# Changing a nanobody against a DUF3168 domain-containing protein

The target is a DUF3168 domain-containing protein from Alphaproteobacteria.

Target sequence: MSAGWELQKAVYDALSVPGVLAAPVYDDVPQGAAMPYVAIGDSTIALAGSKTDDGEDHSLTLHVWSQYAGRRETKELLGQIKAALHGRPLVLSGHALVRLRFDFASDFADVDEQTRHGVIRFAALTNPD

Starting nanobody, numbered sequentially along the chain: QVQLVETGGGLVQAGGSLRLSCAASGNSISGYNVGWYRQAPGKQRELVAAIFSNGGTFYADSVQGRFTISRDNAKNAVYLQMNSLTPEDTAVYFCNAVPSGGTSRREAQQYWGQGTQVTVSS

Predicted starting complex, target first:
């Protein structure tokens, strides 16, 4: 399948190993899902730089949603995501994951001030097998 | 529905090796991500190693380089080779299976074995 799907699947599998995150991870968040949770967000895929091969650069964003009073739960979940993914040699069926790197993370209060939102982004480079 | 049975535990001297087996029945293990967990008396259960349906692996820092997880889908089993054992590895070891890539929800059905005791004497 596509490198984008295989990357998302590998990320979901890594984060959903029991004990890795203190919250469930979703691709498609159920209506009314209890917080905290982690959601796989938007990704972008582009041809890798000025190279002549079929490599692809991926930007993958994940979101943390929390209603814990304060920043602790959101920051802990962002840290767990980073620990589970940064530099991890995930296996992608039919593709080579050349690198997977933490890009940035940020957290902030939502407009209702009872909900906290974390964002974490990774950059990945894939090549065809 | 899959049922898991761990075998291969026992008493071993420090520096020794053991190989644990997680045999699956009722369904093929090939569609599952499988983890080995351990729980020592008075401690929380912790992830030791995991192997994904596509062959990718994960190891806890405390076992990296000493333990190797592998799968054999033809035998419907997952293995944990444990080398250079120390008394700190003493625990009940459990295997766990979760369907790979099939659900966006945390409550995806998990299957646990009953565990096998590993005791490492000094």
């Amino acid at each position: 399948m596509s490198a984008g799907w295989e990357l998302q699947k590998a990320v979901y599998d890594a984060l959903s190993v029991p004990g890795v995150l203190a919250a469930p991870v979703y691709d498609d968040v159920p209506q009314g899902a209890a917080m905290p949770y982690v959601a796989i967000g938007d990704s972008t895929i582009a041809l890798a730089g000025s190279k002549t091969d079929d490599g692809e650069d991926h930007s993958l964003t994940l979101h943390v949603w929390s209603q814990y009073a304060g920043r602790r739960e959101t920051k802990e979940l962002l840290g767990q995501i980073k620990a589970a993914l940064h530099g991890r040699p995930l296996v992608l069926s039919g593709h080579a994951l050349v690198r997977l790197r933490f890009d940035f993370a940020s957290d902030f209060a939502d407009v209702d001030e009872q909900t906290r939102h974390g964002v974490i982004r990774f950059a990945a480079l894939t090549n065809p097998d | 529905q899959v049922q898991l049975v761990e075998t291969g535990g026992g008493l071993v001297q420090a520096g020794g090796s053991l190989r644990l087996s997680c045999a699956a029945s009722g369904n093929s293990i090939s569609g599952y991500n499988v983890g080995w967990y351990r729980q020592a008396p008075g401690k929380q259960r912790e992830l030791v190693a995991a192997i994904f349906s596509n062959g990718g692996t994960f190891y806890a820092d405390s076992v990296q380089g000493r333990f190797t997880i592998s799968r054999d889908n033809a035998k419907n089993a997952v293995y944990l080779q444990m080398n250079s054992l120390t008394p700190e590895d003493t625990a009940v070891y459990f295997c766990n299976a979760v369907p790979s890539g099939g659900t966006s929800r945390r409550e995806a059905q998990q299957y646990w074995g009953q565990g096998t005791q590993v005791t490492v004497s000094s």

All structures and binding outcomes here come from prediction, and none has been measured.

1. F52N brings a large predicted loss in complex formation relative to the parent sequence, meaning the best design so far, here the starting nanobody. In the binder's CDR2, Phe52 rests against target Asp13, Ala14 and Val17. With Asn there, no reliable bound structure emerges, probably because a small polar amide cannot replace the ring's broad nonpolar surface.

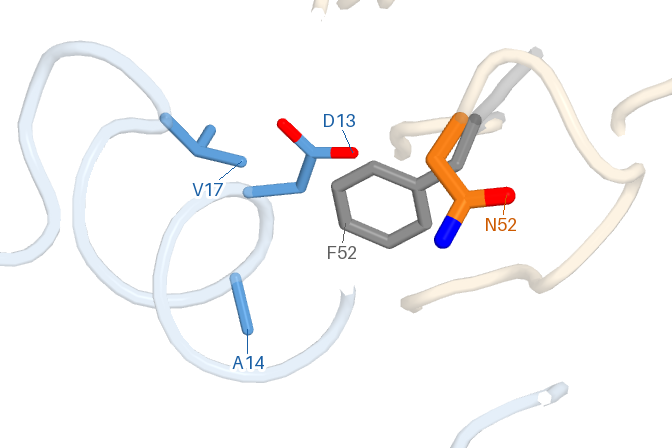
F52N, overlaid on the parent's pose near target Asp13, Ala14 and Val17, with the old side chain gray, the new one orange and target residues blue. Here and below, any dashes link polar atoms that lie close in one sampled model; the text goes by what most predictions agree on, which may be fewer bonds.

2. Variant N54G has far lower predicted affinity than the parent sequence. Asn54, also in CDR2, lies against target Val91 and hydrogen-bonds to its backbone. Glycine removes the side chain, and with it that likely anchor, leaving the binder's placement uncertain.

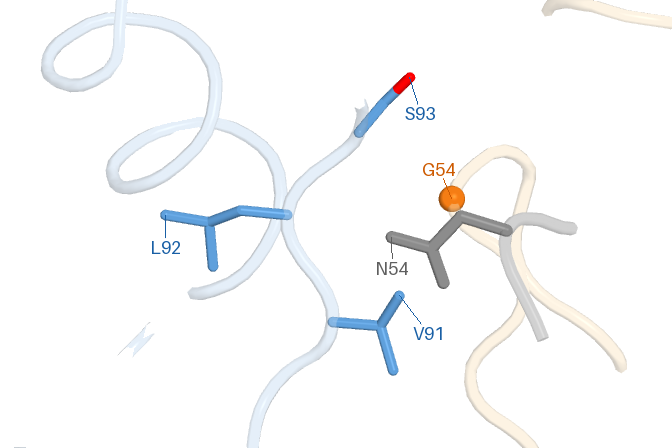
N54G beside target Val91, Leu92 and Ser93.

3. For S100Q, predicted binding deteriorates sharply. Ser100 in CDR3 only grazes target Asp13, yet the Gln design has no dependable binding pose. A residue that makes little contact may still sit where a longer one will not fit.

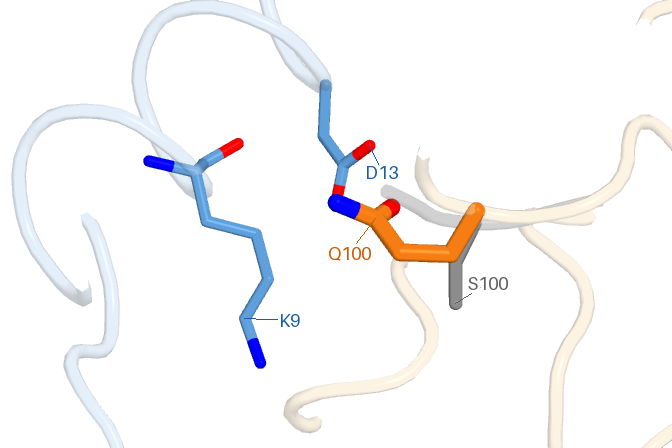
S100Q, overlaid on the parent's pose near target Lys9 and Asp13.

4. The predicted consequence of R105W is a large loss in complex formation. Arg105 in CDR3 just brushes target Pro30, and with Trp the complex cannot be modelled with confidence. So faint a contact does not explain so large a drop.

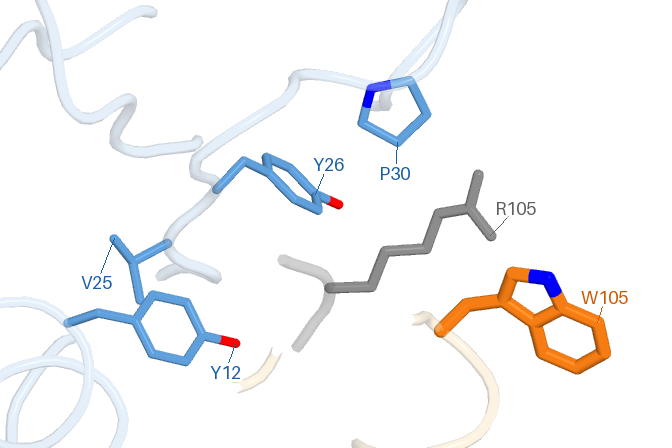
R105W, overlaid on the parent's pose near target Tyr12, Val25, Tyr26 and Pro30.

5. With G101P on the binder, computed affinity falls far below that of the parent sequence. Gly101 in CDR3 hydrogen-bonds through its backbone to target Asp13, whereas the Pro design finds no convincing position. Proline lacks a backbone NH and restricts loop shape, either of which could break that bond.

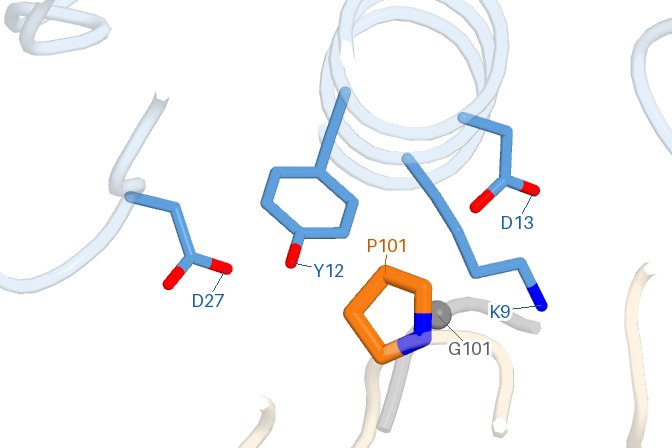
G101P among target Lys9, Tyr12, Asp13 and Asp27.

6. For F58W, modelled binding deteriorates greatly. Phe58 in CDR2 leans on target Arg88, and with Trp the binder no longer docks in a trustworthy way. The larger ring may be too bulky for this spot.

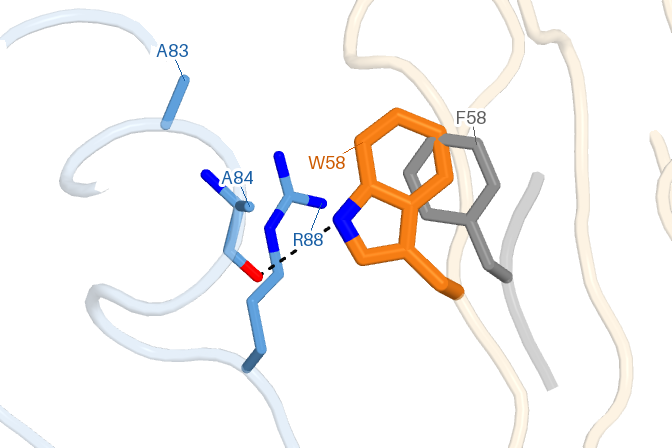
F58W near target Ala83, Ala84 and Arg88.

7. N54W leads to a large loss in predicted complex formation. As with glycine, no clear pose replaces the one in which Asn54 bonds to the backbone of target Val91. Removing and enlarging the side chain both hurt, which suggests that the small amide itself matters.

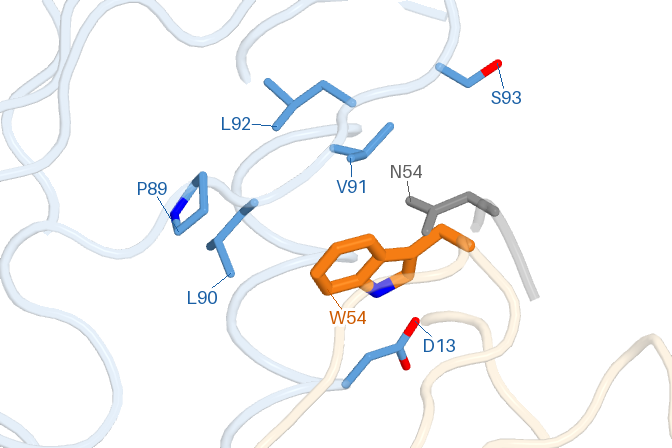
N54W with target Asp13 and the stretch from Pro89 to Ser93.

8. Variant F58Q has higher predicted affinity than the parent sequence and is carried forward. The ring's contact with target Arg88 disappears, and Gln58 only skims target Val17, so the contacts do not account for the gain. Together with F58W, the result suggests that aromatic bulk is a burden here.

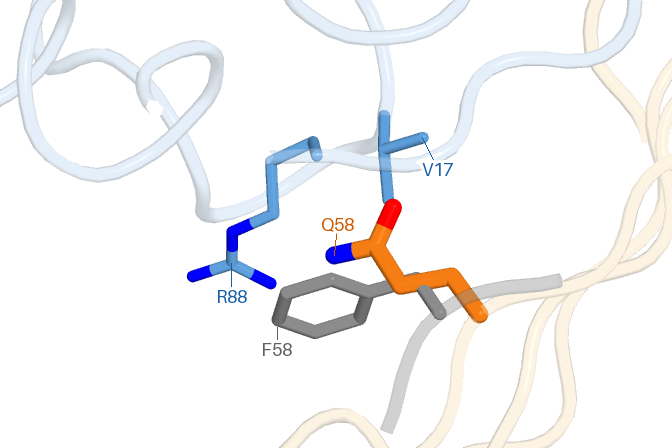
F58Q with target Val17 and Arg88.

9. For N54Y, predicted binding deteriorates steeply relative to the new parent sequence. The arrangement in which Asn54 holds target Val91 again gives way to an uncertain one. Tyrosine can form hydrogen bonds, but its hydroxyl probably reaches too far to stand in for the amide.

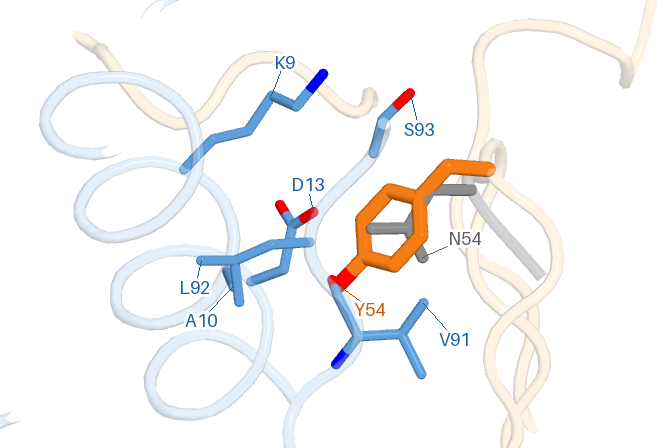
N54Y near target Lys9, Asp13, Val91 and Ser93.

10. G101K causes a large computed loss in complex formation. The parent's Gly101 has its backbone bond to target Asp13, while the Lys design cannot be placed reliably. One plausible reason is that it brings a positive charge close to target Lys9.

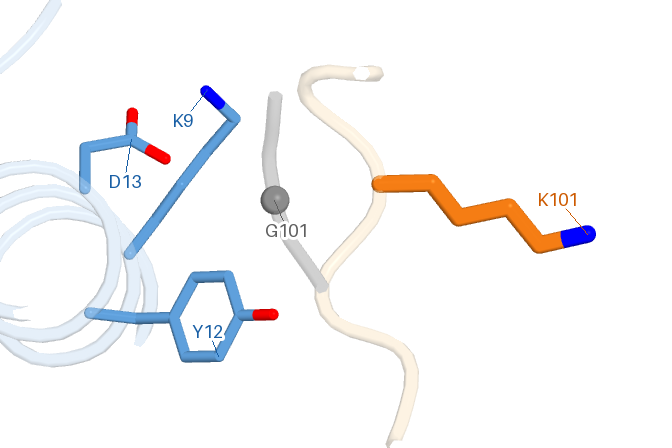
G101K beside target Lys9, Tyr12 and Asp13.

11. With G101L on the binder, predicted affinity increases, and the change joins F58Q in the parent sequence. Leu101 keeps the backbone bond to target Asp13 and nestles against Trp5, Gln8, Lys9 and Tyr12 on a target helix, plus Asp27 in a target loop. Elsewhere, binder Arg105 loses a salt bridge to target Asp28 and contact with Pro30, and binder Glu107 leaves target Pro24. Covering the helix with a nonpolar side chain appears to outweigh these losses. Poor results with Pro and Lys therefore did not mean that glycine was required.

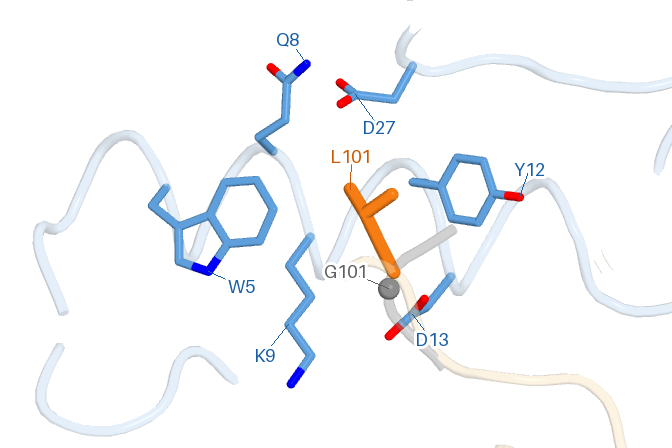
G101L among target Trp5, Gln8, Lys9, Tyr12, Asp13 and Asp27.

12. For R106S, predicted binding persists essentially unchanged. Neither Arg nor Ser at this CDR3 position makes lasting contact with the target, which fits the neutral result. The parent sequence keeps Arg106.

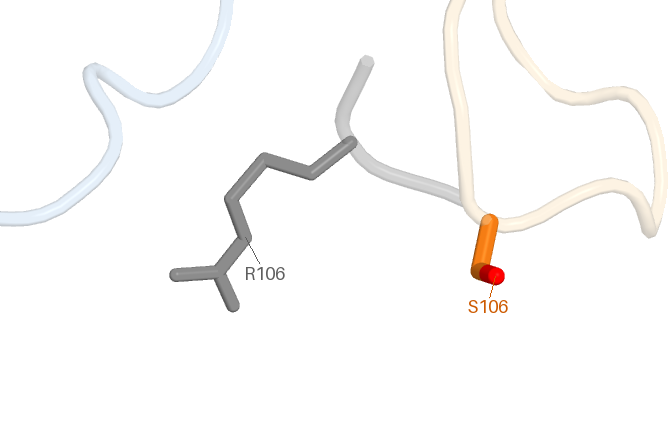
R106S, with the parent overlaid on the new pose and no target residue near enough to draw.

13. A50V yields a predicted gain in complex formation and is kept. Ala50 in CDR2 has no consistent contact with the target, but Val50 reaches target Val17, which binder Leu47 and Phe52 also touch. The slightly larger side chain probably fills a gap in this hydrophobic cluster.

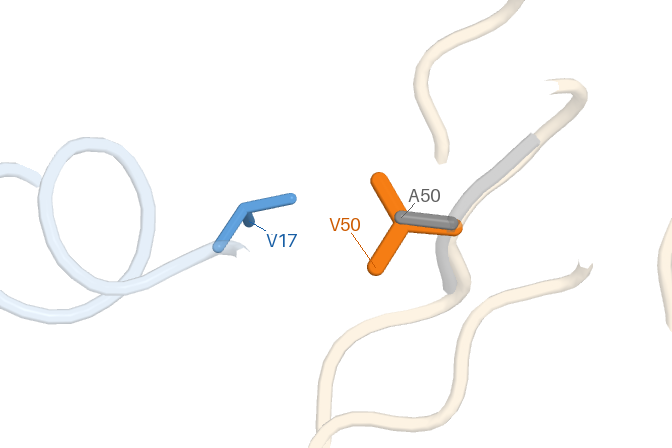
A50V next to target Val17.

14. Variant S100K has much lower expected affinity than the parent sequence. By now Ser100 hydrogen-bonds to target Asp13, and Lys100 hardly meets that residue despite its opposite charge. Binder Leu101 also loses contact with target Gln8, although binder Gln110 gains contact with target Pro18. As with S100Q, a long side chain seems to disturb the seating of CDR3.

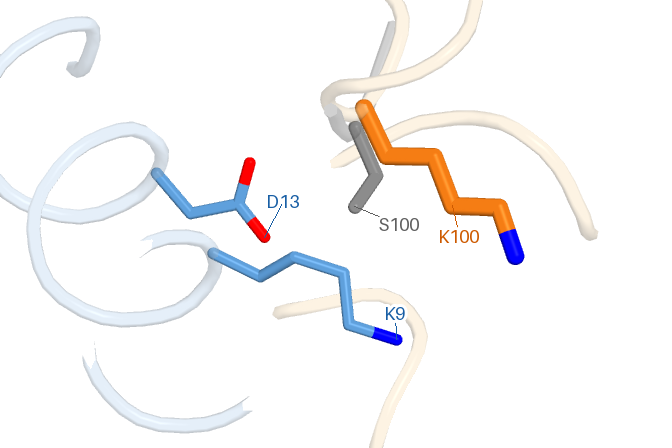
S100K near target Lys9 and Asp13.

15. For N33R, computed binding deteriorates severely. Asn33 in CDR1 sits against target Asp13 and hydrogen-bonds to it. Arg33 still touches Asp13, but bonds to its backbone and to target Ser16. These contacts look reasonable and do not clearly explain the drop, though the short amide may fit the crowded surroundings of Asp13 better.

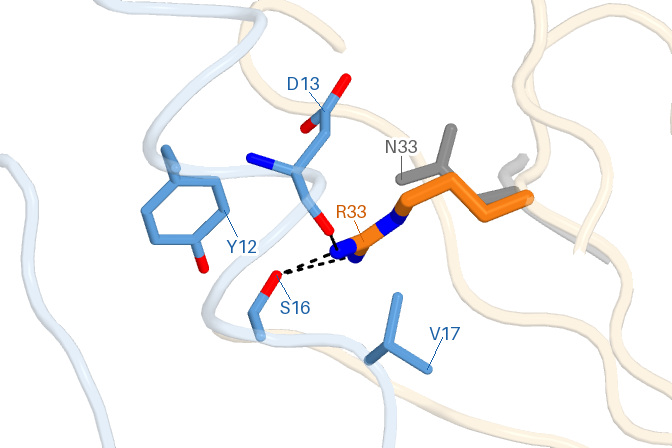
N33R with target Tyr12, Asp13, Ser16 and Val17.

16. The modelled consequence of L101F is a loss in complex formation. Phe101 retains the backbone bond to target Asp13 and most of leucine's packing, but misses target Gln8, and binder Ser100 loses its hydrogen bond to Asp13. The flat, rigid ring seems to fit the helix less well than branched leucine.

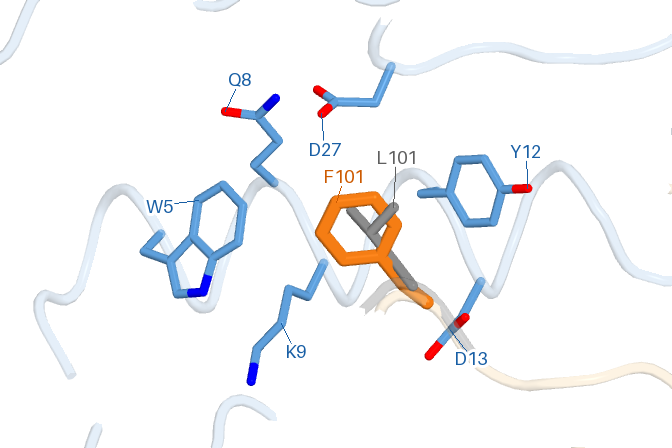
L101F among target Trp5, Gln8, Lys9, Tyr12, Asp13 and Asp27.

17. With N96E on the binder, predicted affinity drops far below that of the parent sequence. Asn96, at the base of CDR3, lightly touches target Pro18, while Glu96 makes no stable contact. Binder Tyr37 loses its hydrogen bond to the Pro18 backbone, and binder Asn33 and Leu47 stop packing against target Asp13 and Val17, respectively, although binder Gln58 gains contact with Val17. The longer, charged side chain may shift the whole binding face.

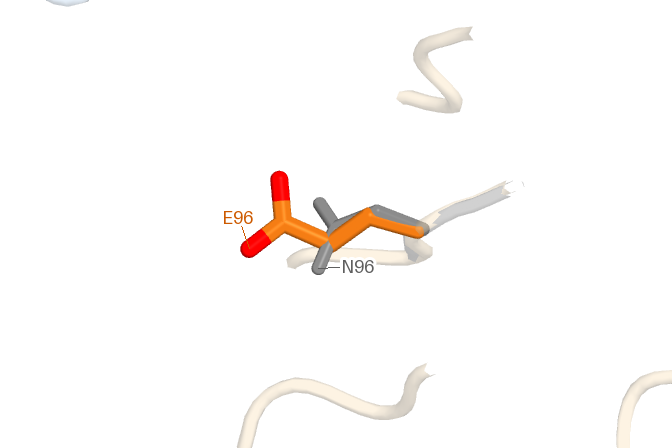
N96E, with the parent overlaid on the new pose and no target residue within drawing range.

The best design is A50V+F58Q+G101L, which has a confidently modelled interface and is predicted to bind far better than the starting nanobody.

Final sequence: QVQLVETGGGLVQAGGSLRLSCAASGNSISGYNVGWYRQAPGKQRELVAVIFSNGGTQYADSVQGRFTISRDNAKNAVYLQMNSLTPEDTAVYFCNAVPSLGTSRREAQQYWGQGTQVTVSS

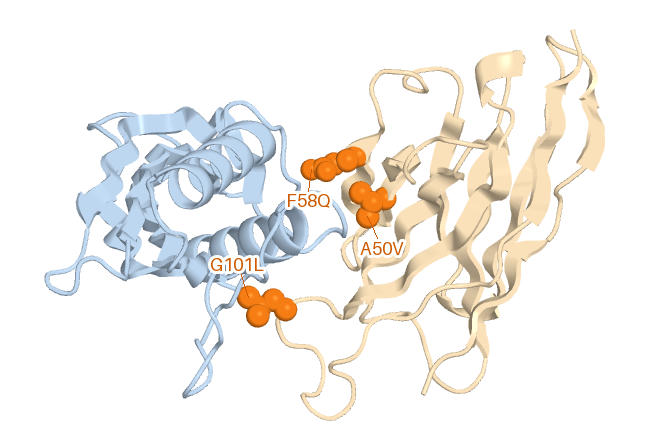
The final complex, with the target pale blue, the binder pale orange and the side chains of A50V+F58Q+G101L as orange spheres.

Against this target, the predictions favor a binder that surrounds target Asp13 with compact hydrogen-bonding groups: Asn33, Ser100 and the backbone at position 101. Nonpolar packing flanks them, with binder Leu101 on the target helix from Trp5 to Tyr12, and binder Leu47, Val50 and aromatic Phe52 around target Val17. A small amide at binder position 54 holds the backbone of target Val91. Binder Tyr37, Val98 and Trp112 meet target Pro18, though no design tests them directly.

At binder position 58, the predictions prefer Gln to Phe or Trp. They disfavor long side chains at 33 and 100, even positive ones that might seem to complement target Asp13. They also weigh against Asn at 52, Gly or aromatic rings at 54, Glu at 96 and Trp at 105. At position 101 they favor a branched aliphatic side chain over a charge, an aromatic ring or a proline.